# A nanobody at the helices and strands of an autophagy-related protein

The starting design was a 122-residue nanobody, modelled with all three CDR loops against an autophagy-related protein from Pentapetalae.

Target sequence: MGKSTAFKDTFTFEERCQESQDIIARYPDRLPVVVERYTKTDLPEMEKKKYLVPRDMSIGQFIHILSSRLHLSPGKALFIFVQNTLPQTSSLIESVYESFKDEDGFLYMCYSSEKTFGNMNGLSASC

Starting nanobody: QVQLQESGGGLVQAGGSLRLSCAASGTISDIYYMGWYRQAPGKERELVAGIYWTGSTNYADSVKGRFTISRDNAKNTVYLQMNSLKPEDTAVYYCAVERWDSDPVGESEDYWGQGTQVTVSS

Backbone model:
């Protein structure tokens, strides 16, 4: 369950829809977010992929929490990508969710140590 | 921490029935899903049936119509009624629970039982 297999490959669309709907119904002040490792980063694998993130948490606040979960050194960079776009760190999770949520009701994020992975000189990136 | 107590496994002839039980205790607030998985020798662990806190259920195609999952909320217990058992249902059956912890973000936590053997003889 905490394997390197992508969340969408582990659960069917129907299962993901059911889970996101249950989360939103039970926790109206939070949003369901899946965070996955960029395949070409030197950052470690996160133990957990699913998060309930407060609607009013900023991307910057969430990055700080994820850095702590990954046990990163204070100077180590952590970038969060949503659909190959770097959201501004001042953006609220709610705003990013409404703009980029998947059809299954989850917001998918990819993390990397480099902010240029989304501009990888013509190479395809995958999360 | 969540503790899971499984019961109800055993040996049964094809066509027979068994009922599995799984009682959850400990930090059981914010459990949102309880279910059963099974693993036969040489195969990957697979979902059998699950139930969400809303009462919604899901089933593996191979067990639909034969197995029924139900829940007793007062006892934090799920049951798997297994009818019309077949030799291919032979496996170790695992109870699983998913819950949310909290602060400052919620993370999912998975808990597994030790498993109970179900053997269906032909």
């Amino acid at each position: 369950m905490g394997k390197s297999t992508a969340f969408k490959d582990t659960f069917t669309f129907e299962e993901r829809c059911q889970e996101s709907q249950d989360i939103i119904a039970r926790y109206p002040d939070r949003l369901p977010v899946v965070v996955e490792r960029y395949t070409k980063t030197d950052l470690p694998e996160m133990e957990k992929k699913k998060y309930l993130v407060p609607r009013d948490m900023s991307i910057g606040q969430f990055i700080h929490i994820l850095s702590s979960r990954l046990h990163l050194s204070p100077g180590k960079a952590l970038f969060i990508f949503v659909q190959n776009t770097l959201p501004q760190t001042s953006s609220l999770i709610e705003s990013v969710y409404e703009s980029f949520k998947d059809e299954d009701g989850f917001l998918y994020m990819c993390y990397s140590s480099e902010k240029t992975f989304g501009n990888m000189n013509g190479l395809s990136a995958s999360c | 921490q969540v503790q899971l107590q499984e019961s109800g496994g055993g040996l049964v002839q094809a066509g027979g029935s068994l009922r599995l039980s799984c009682a959850a205790s400990g930090t059981i607030s914010d459990i949102y899903y309880m279910g059963w998985y099974r693993q036969a020798p040489g195969k990957e662990r697979e979902l059998v049936a699950g139930i969400y806190w809303t009462g919604s259920t899901n089933y593996a195609d191979s067990v639909k119509g034969r197995f029924t999952i139900s829940r007793d909320n007062a006892k934090n217990t799920v049951y798997l009624q297994m009818n019309s058992l077949k030799p291919e249902d032979t496996a170790v059956y695992y109870c699983a629970v998913e819950r949310w912890d909290s602060d400052p973000v919620g993370e999912s936590e998975d808990y597994w039982g030790q498993g109970t053997q179900v053997t269906v003889s032909s």

Numbering runs sequentially along each chain rather than following an antibody scheme. All structures and binding effects described here came from computation, not measurement.

CDR1 and CDR2 lay along the target helix carrying Gln18, Glu19, Asp22 and Arg26. In CDR3, Trp100 nestled among target Ile23, Tyr27, Lys50, Tyr51 and Leu52, while Val105 sat against target Tyr51, Val53, Met57, Phe62 and Ile65. The binder's Gly106 made a backbone-to-backbone hydrogen bond with target Leu52, and its Glu98 and Glu107 formed salt bridges with target Lys50 and Arg69, respectively.

Each variant was built on, and compared with, the best design so far, called the reference. Mutations always refer to the binder.

## CDR3 and its neighbouring loops

In the D30E, S56Y, V105P, E109D variant, predicted recognition of the target was far poorer than in the reference. No reliable pose emerged. Val105 had occupied a hydrophobic patch, where proline would change the fit and constrain the backbone. That was a plausible cause, although Asp30's hydrogen bond to target Tyr27 and Ser56's contact with target Gln18 were also at stake.

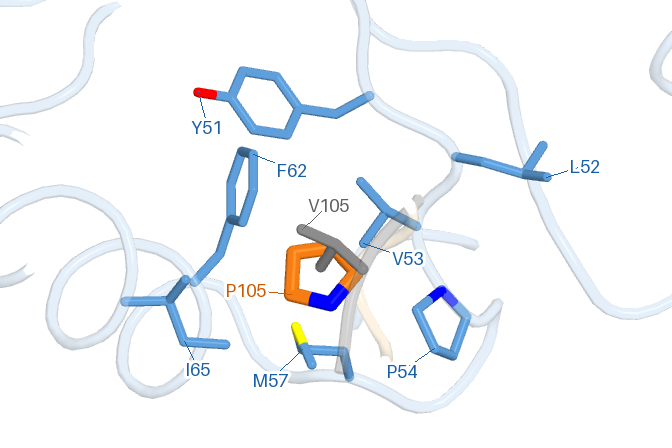
V105P beside target Tyr51, Val53, Met57, Phe62 and Ile65, with the old side chain gray, the new one orange and target residues blue. Here and below, any dashes link polar atoms that lie close in one sampled model; the text follows the consensus of the predictions, so the two can differ.

For W53R, P104W, E109Y, predicted affinity was far lower than the reference's. The binder could not be placed with confidence. Trp53 had rested on target Ala25 and Arg26, where arginine might meet charge repulsion. Pro104 had bonded through its backbone to target Arg30 and touched target Ile65, in a space perhaps too tight for tryptophan.

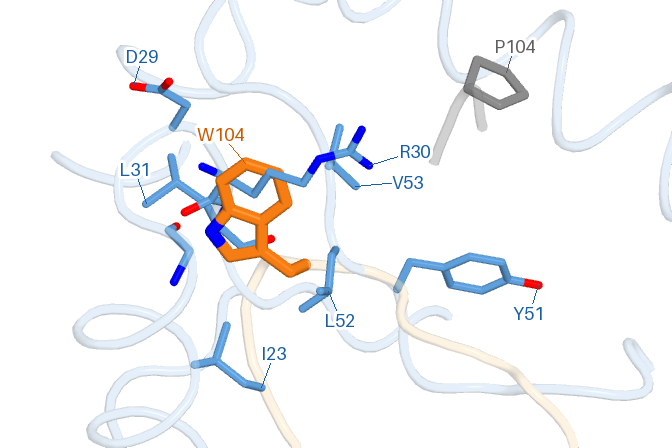
P104W, laid onto the reference pose, near target Tyr27, Arg30, Leu52 and Val53.

The Y32R, G106P variant was computed to be strongly detrimental. Its pose was uncertain. Tyr32 had hydrogen-bonded to target Glu19 and Lys50, so arginine would face both an opposite and a like charge. Proline lacks a backbone NH and may have disrupted the pairing of position 106 with target Leu52.

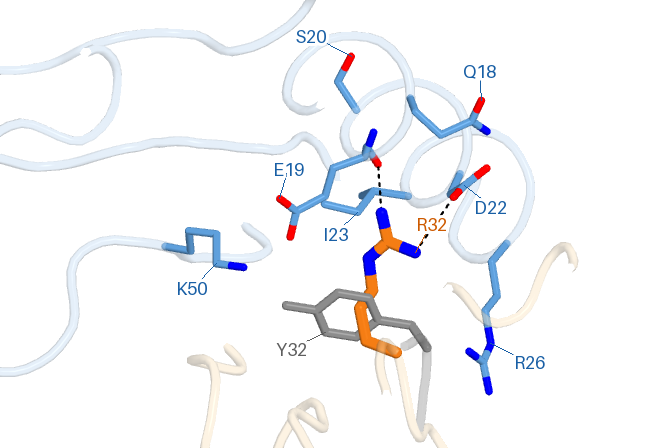
Y32R near target Glu19, Asp22, Ile23 and Lys50.

With V105L, G106Q, E107Q and D110Y in place, the target was predicted to be engaged far worse than by the reference. The model settled on no convincing arrangement. Larger side chains at 105 and 106 may have crowded the target's hydrophobic patch and strand. Gln107 also lacked the charge that had paired with target Arg69, but the effects could not be separated.

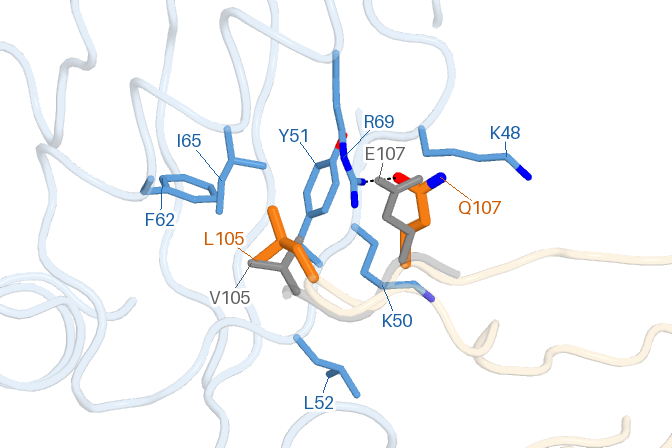
V105L and E107Q near target Tyr51, Phe62, Ile65 and Arg69.

In the I31W, Y32H, W53Q, S56Q variant, modelled recognition was poorer than in the reference. All the mutated residues had touched the target helix or its surroundings, including Ile31 through a backbone bond to target Arg26. Remodelling so much of this face may have spoiled the fit, though without a dependable pose no single cause stood out.

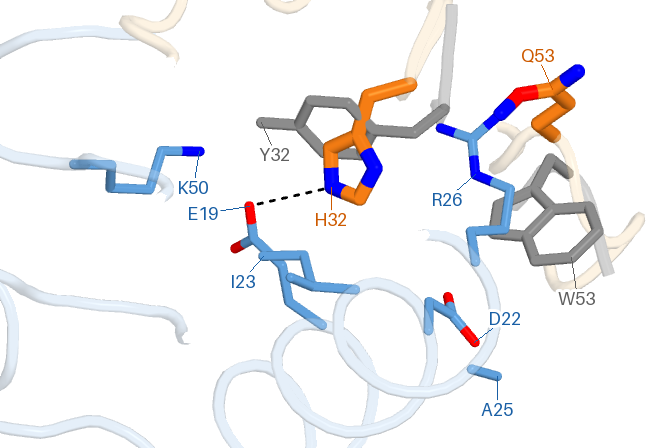
Y32H and W53Q near target Glu19, Ala25, Arg26 and Lys50.

## The CDR3 backbone along the target strand

G106H with S108D gave far lower predicted affinity than the reference. No trustworthy complex was obtained. Ser108 had bonded through its backbone to target Lys48 and leaned on target Lys50. Aspartate might seem suited to those lysines, but any attraction evidently fell short, perhaps because histidine was too bulky beside target Leu52.

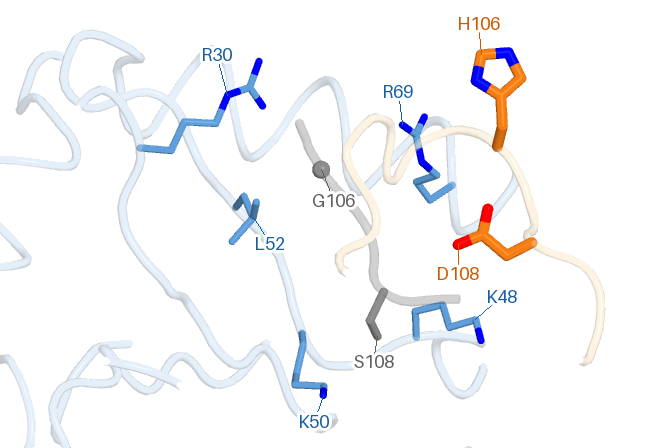
G106H and S108D, laid onto the reference pose, near target Lys48, Lys50 and Leu52.

The computed verdict on D103G, G106A, E107V was beneficial, and this variant became the reference. Ala106 kept the backbone bond to target Leu52 and added packing against it. Val107 gave up the salt bridge but still lay against target Tyr51 and Arg69. Position 103 remained marginal, while the binder's Thr54 gained a hydrogen bond to target Asp22. Small nonpolar side chains appeared to suit this stretch, although no mutation was tested alone.

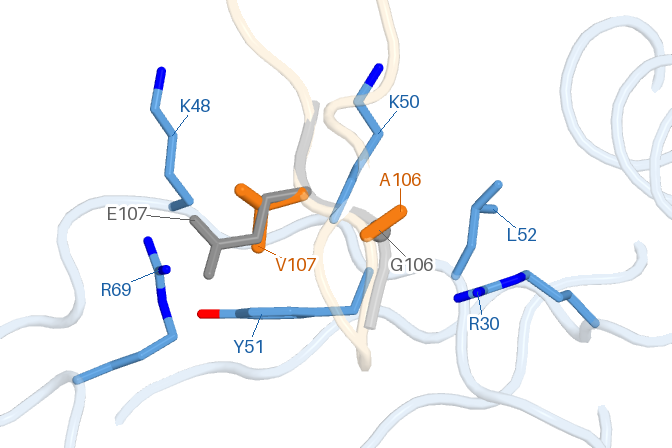
E107V and G106A near target Tyr51, Leu52 and Arg69.

With I28V, G103N, P104T and S108T, the binder was expected to engage the target better than the reference did, and these mutations were carried forward. Thr104 retained the backbone bond to target Arg30 but not proline's contact with target Ile65. Thr108 made a backbone bond to target Lys48, where serine had lately only packed on target Lys50. Val28 had no steady contact, and Asn103 merely grazed the target. In CDR2, Trp53 gained a backbone bond to target Asp22 and Ser56 packed against target Gln18, suggesting a better overall seating.

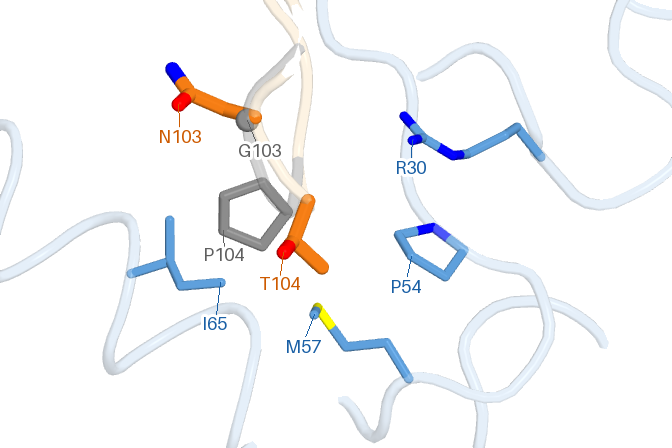
P104T and G103N near target Arg30, Pro54, Met57 and Ile65.

In the T104P, A106N variant, predicted recognition fell far below that of the reference. Both positions kept their backbone bonds, and Asn106 even added a hydrogen bond to target Arg30. Elsewhere, the binder's Asp110 gained a salt bridge to target Lys48, but its Tyr32 lost the bond to target Lys50, and CDR1 and CDR2 lost packing on target Tyr27 and Gln18. Since earlier references had tolerated Pro104, asparagine was the likelier problem, possibly by shifting the binder.

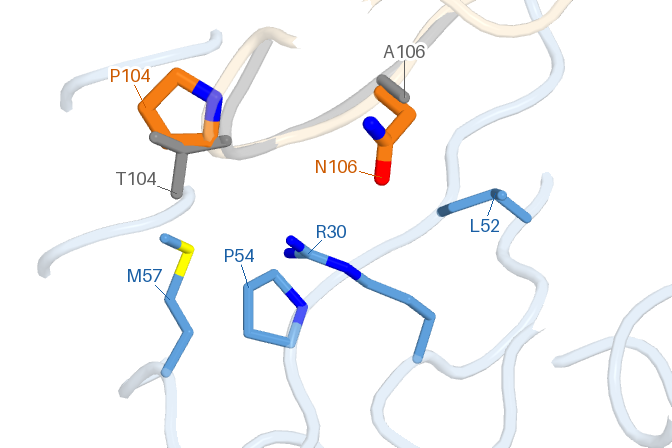
A106N and T104P near target Arg30, Leu52 and Pro54.

For S56G, A106L, V107R, computed affinity was much lower than the reference's. Leu106 reached target Arg30 as well as Leu52, but Arg107 brought a positive charge close to target Arg69. Gly56 nearly lost touch with target Gln18, and the binder's Tyr52, Trp53 and Thr54 each lost an interaction with target Asp22. Repulsion and a loosened CDR2 could both have contributed.

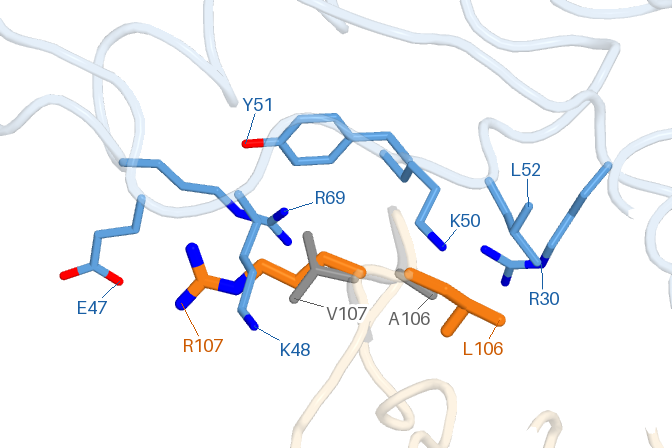
V107R and A106L near target Arg30, Lys48, Tyr51, Leu52 and Arg69.

## The target helix and the pocket beside it

A96L with W100M was predicted to be highly detrimental. The binder no longer had a well-defined position. Ala96 had only brushed target Met1, whereas Trp100 had filled the pocket between target Ile23, Tyr27, Lys50, Tyr51 and Leu52. Flexible methionine probably could not replace the broad, rigid indole, although leucine at 96 might also have disturbed the nanobody itself.

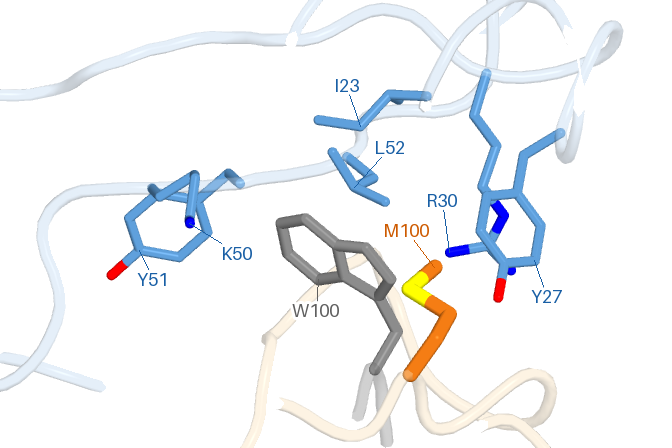
W100M among target Ile23, Tyr27, Lys50, Tyr51 and Leu52.

With Y32L and T54I in place, modelled engagement was better than the reference's, and this variant replaced it. Leu32 still packed on target Glu19 but gave up tyrosine's hydrogen bonds to target Glu19 and Lys50. Ile54 kept the packing and backbone bond to target Asp22 while losing threonine's side-chain bond. The contacts alone did not explain the gain; exposed hydrogen bonds compete with water and may have been worth little.

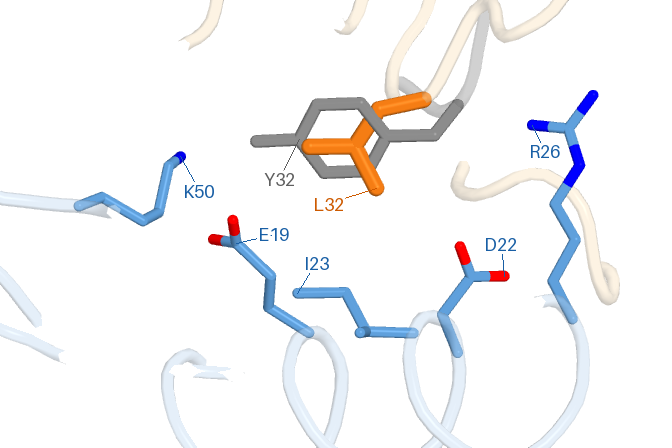
Y32L near target Glu19, Ile23 and Lys50.

In the D30N, I31V, I54M, A106L variant, recognition was predicted to be far poorer than in the reference. Asn30 kept the hydrogen bond to target Tyr27 but lost the packing, while Val31 and Met54 preserved their predecessors' contacts. Leu106 again reached target Arg30, and the binder's Trp53 again lost its backbone bond to target Asp22. The recurrence suggested that bulk at 106 might unsettle distant contacts.

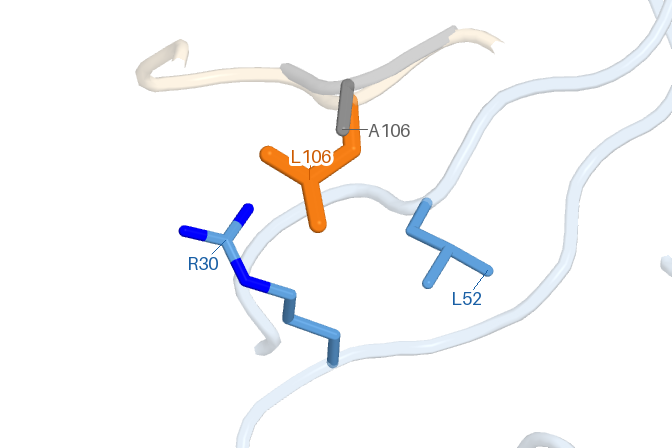
A106L beside target Arg30 and Leu52.

## CDR2 and the target's basic rim

The D30I, Y52I, E98N, T108K variant had far lower expected affinity than the reference. No credible pose was found. It removed Glu98's salt-bridging charge opposite target Lys50, put a lysine near target Lys48, and replaced side chains that had contacted target Tyr27 and the helix. Any of these could have outweighed relief of the repulsion between Glu98 and target Glu19.

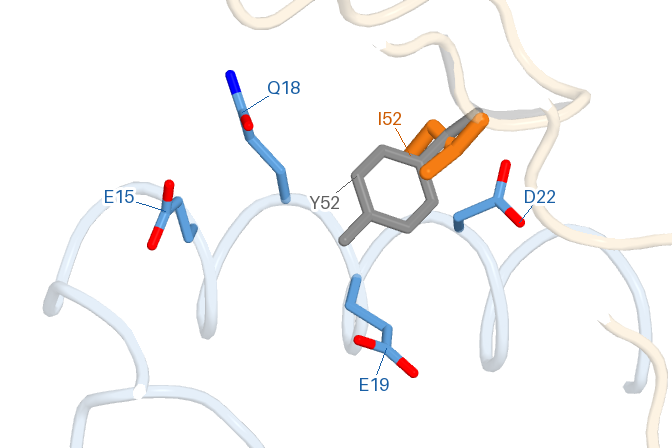
Y52I, laid onto the reference pose, near target Glu15, Gln18, Glu19 and Asp22.

The prediction for Y52D, A106L, V107E was strongly unfavorable. The complex could not be modelled reliably. The binder's Tyr52 had covered target Gln18, Glu19 and Asp22, so aspartate would crowd negative charges together. The bulky Leu106 may have added to the damage.

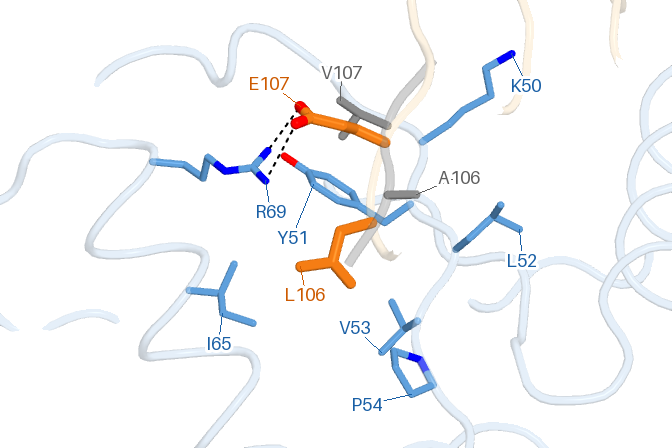
A106L and V107E near target Tyr51, Leu52 and Arg69.

With Y52I and V107E, the target was predicted to be engaged worse than by the reference. Glu107 restored the salt bridge to target Arg69, and new polar contacts formed with target Gln18, Lys48 and Arg69. However, Ile52 packed only on target Gln18, and the binder's Trp53, Ile54 and Thr57 lost their backbone bonds to the helix. The salt bridge apparently did not make up for a less well seated CDR2.

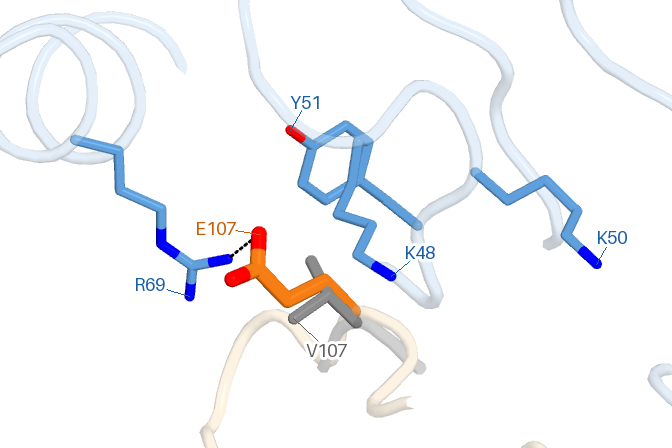
V107E near target Lys48, Tyr51 and Arg69.

## The complete interface

The best design was the reference established by Y32L and T54I. Relative to the start, it carried I28V, Y32L, T54I, D103N, P104T, G106A, E107V and S108T. Its predicted binding was far better, and its interface was modelled with confidence.

Final nanobody: QVQLQESGGGLVQAGGSLRLSCAASGTVSDILYMGWYRQAPGKERELVAGIYWIGSTNYADSVKGRFTISRDNAKNTVYLQMNSLKPEDTAVYYCAVERWDSNTVAVTEDYWGQGTQVTVSS

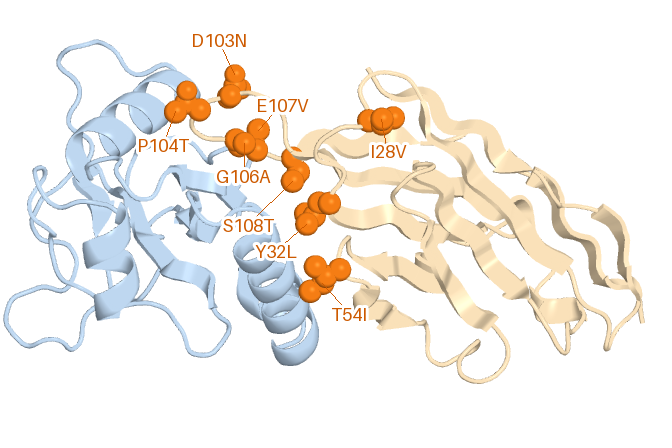
The final complex, with the target pale blue, the binder pale orange and side chains that differ from the start as orange spheres.

Because mutations came in groups, preferences at single positions remained inferences. In CDR3, the predictions favored a large aromatic, Trp100, in the pocket by target Ile23 and Tyr27, and compact Val105 on the patch around target Val53 and Phe62. They favored small Ala106 pairing with target Leu52, nonpolar Val107 against target Tyr51, and acidic Glu98 near target Lys50. Threonines at 104 and 108 supplied backbone bonds to target Arg30 and Lys48.

Along the target helix, the predictions favored aromatic Tyr52 and Trp53, aliphatic Leu32 and Ile54, and intact CDR2 backbone bonds to target Gln18 and Asp22, with the binder's Asp30 holding target Tyr27. They argued against anything larger than alanine at 106, proline at 105 or 106, positive charge beside target Lys48 or Arg69, and negative charge at 52. An added hydrogen bond or salt bridge was not enough when the rest of the modelled interface slipped.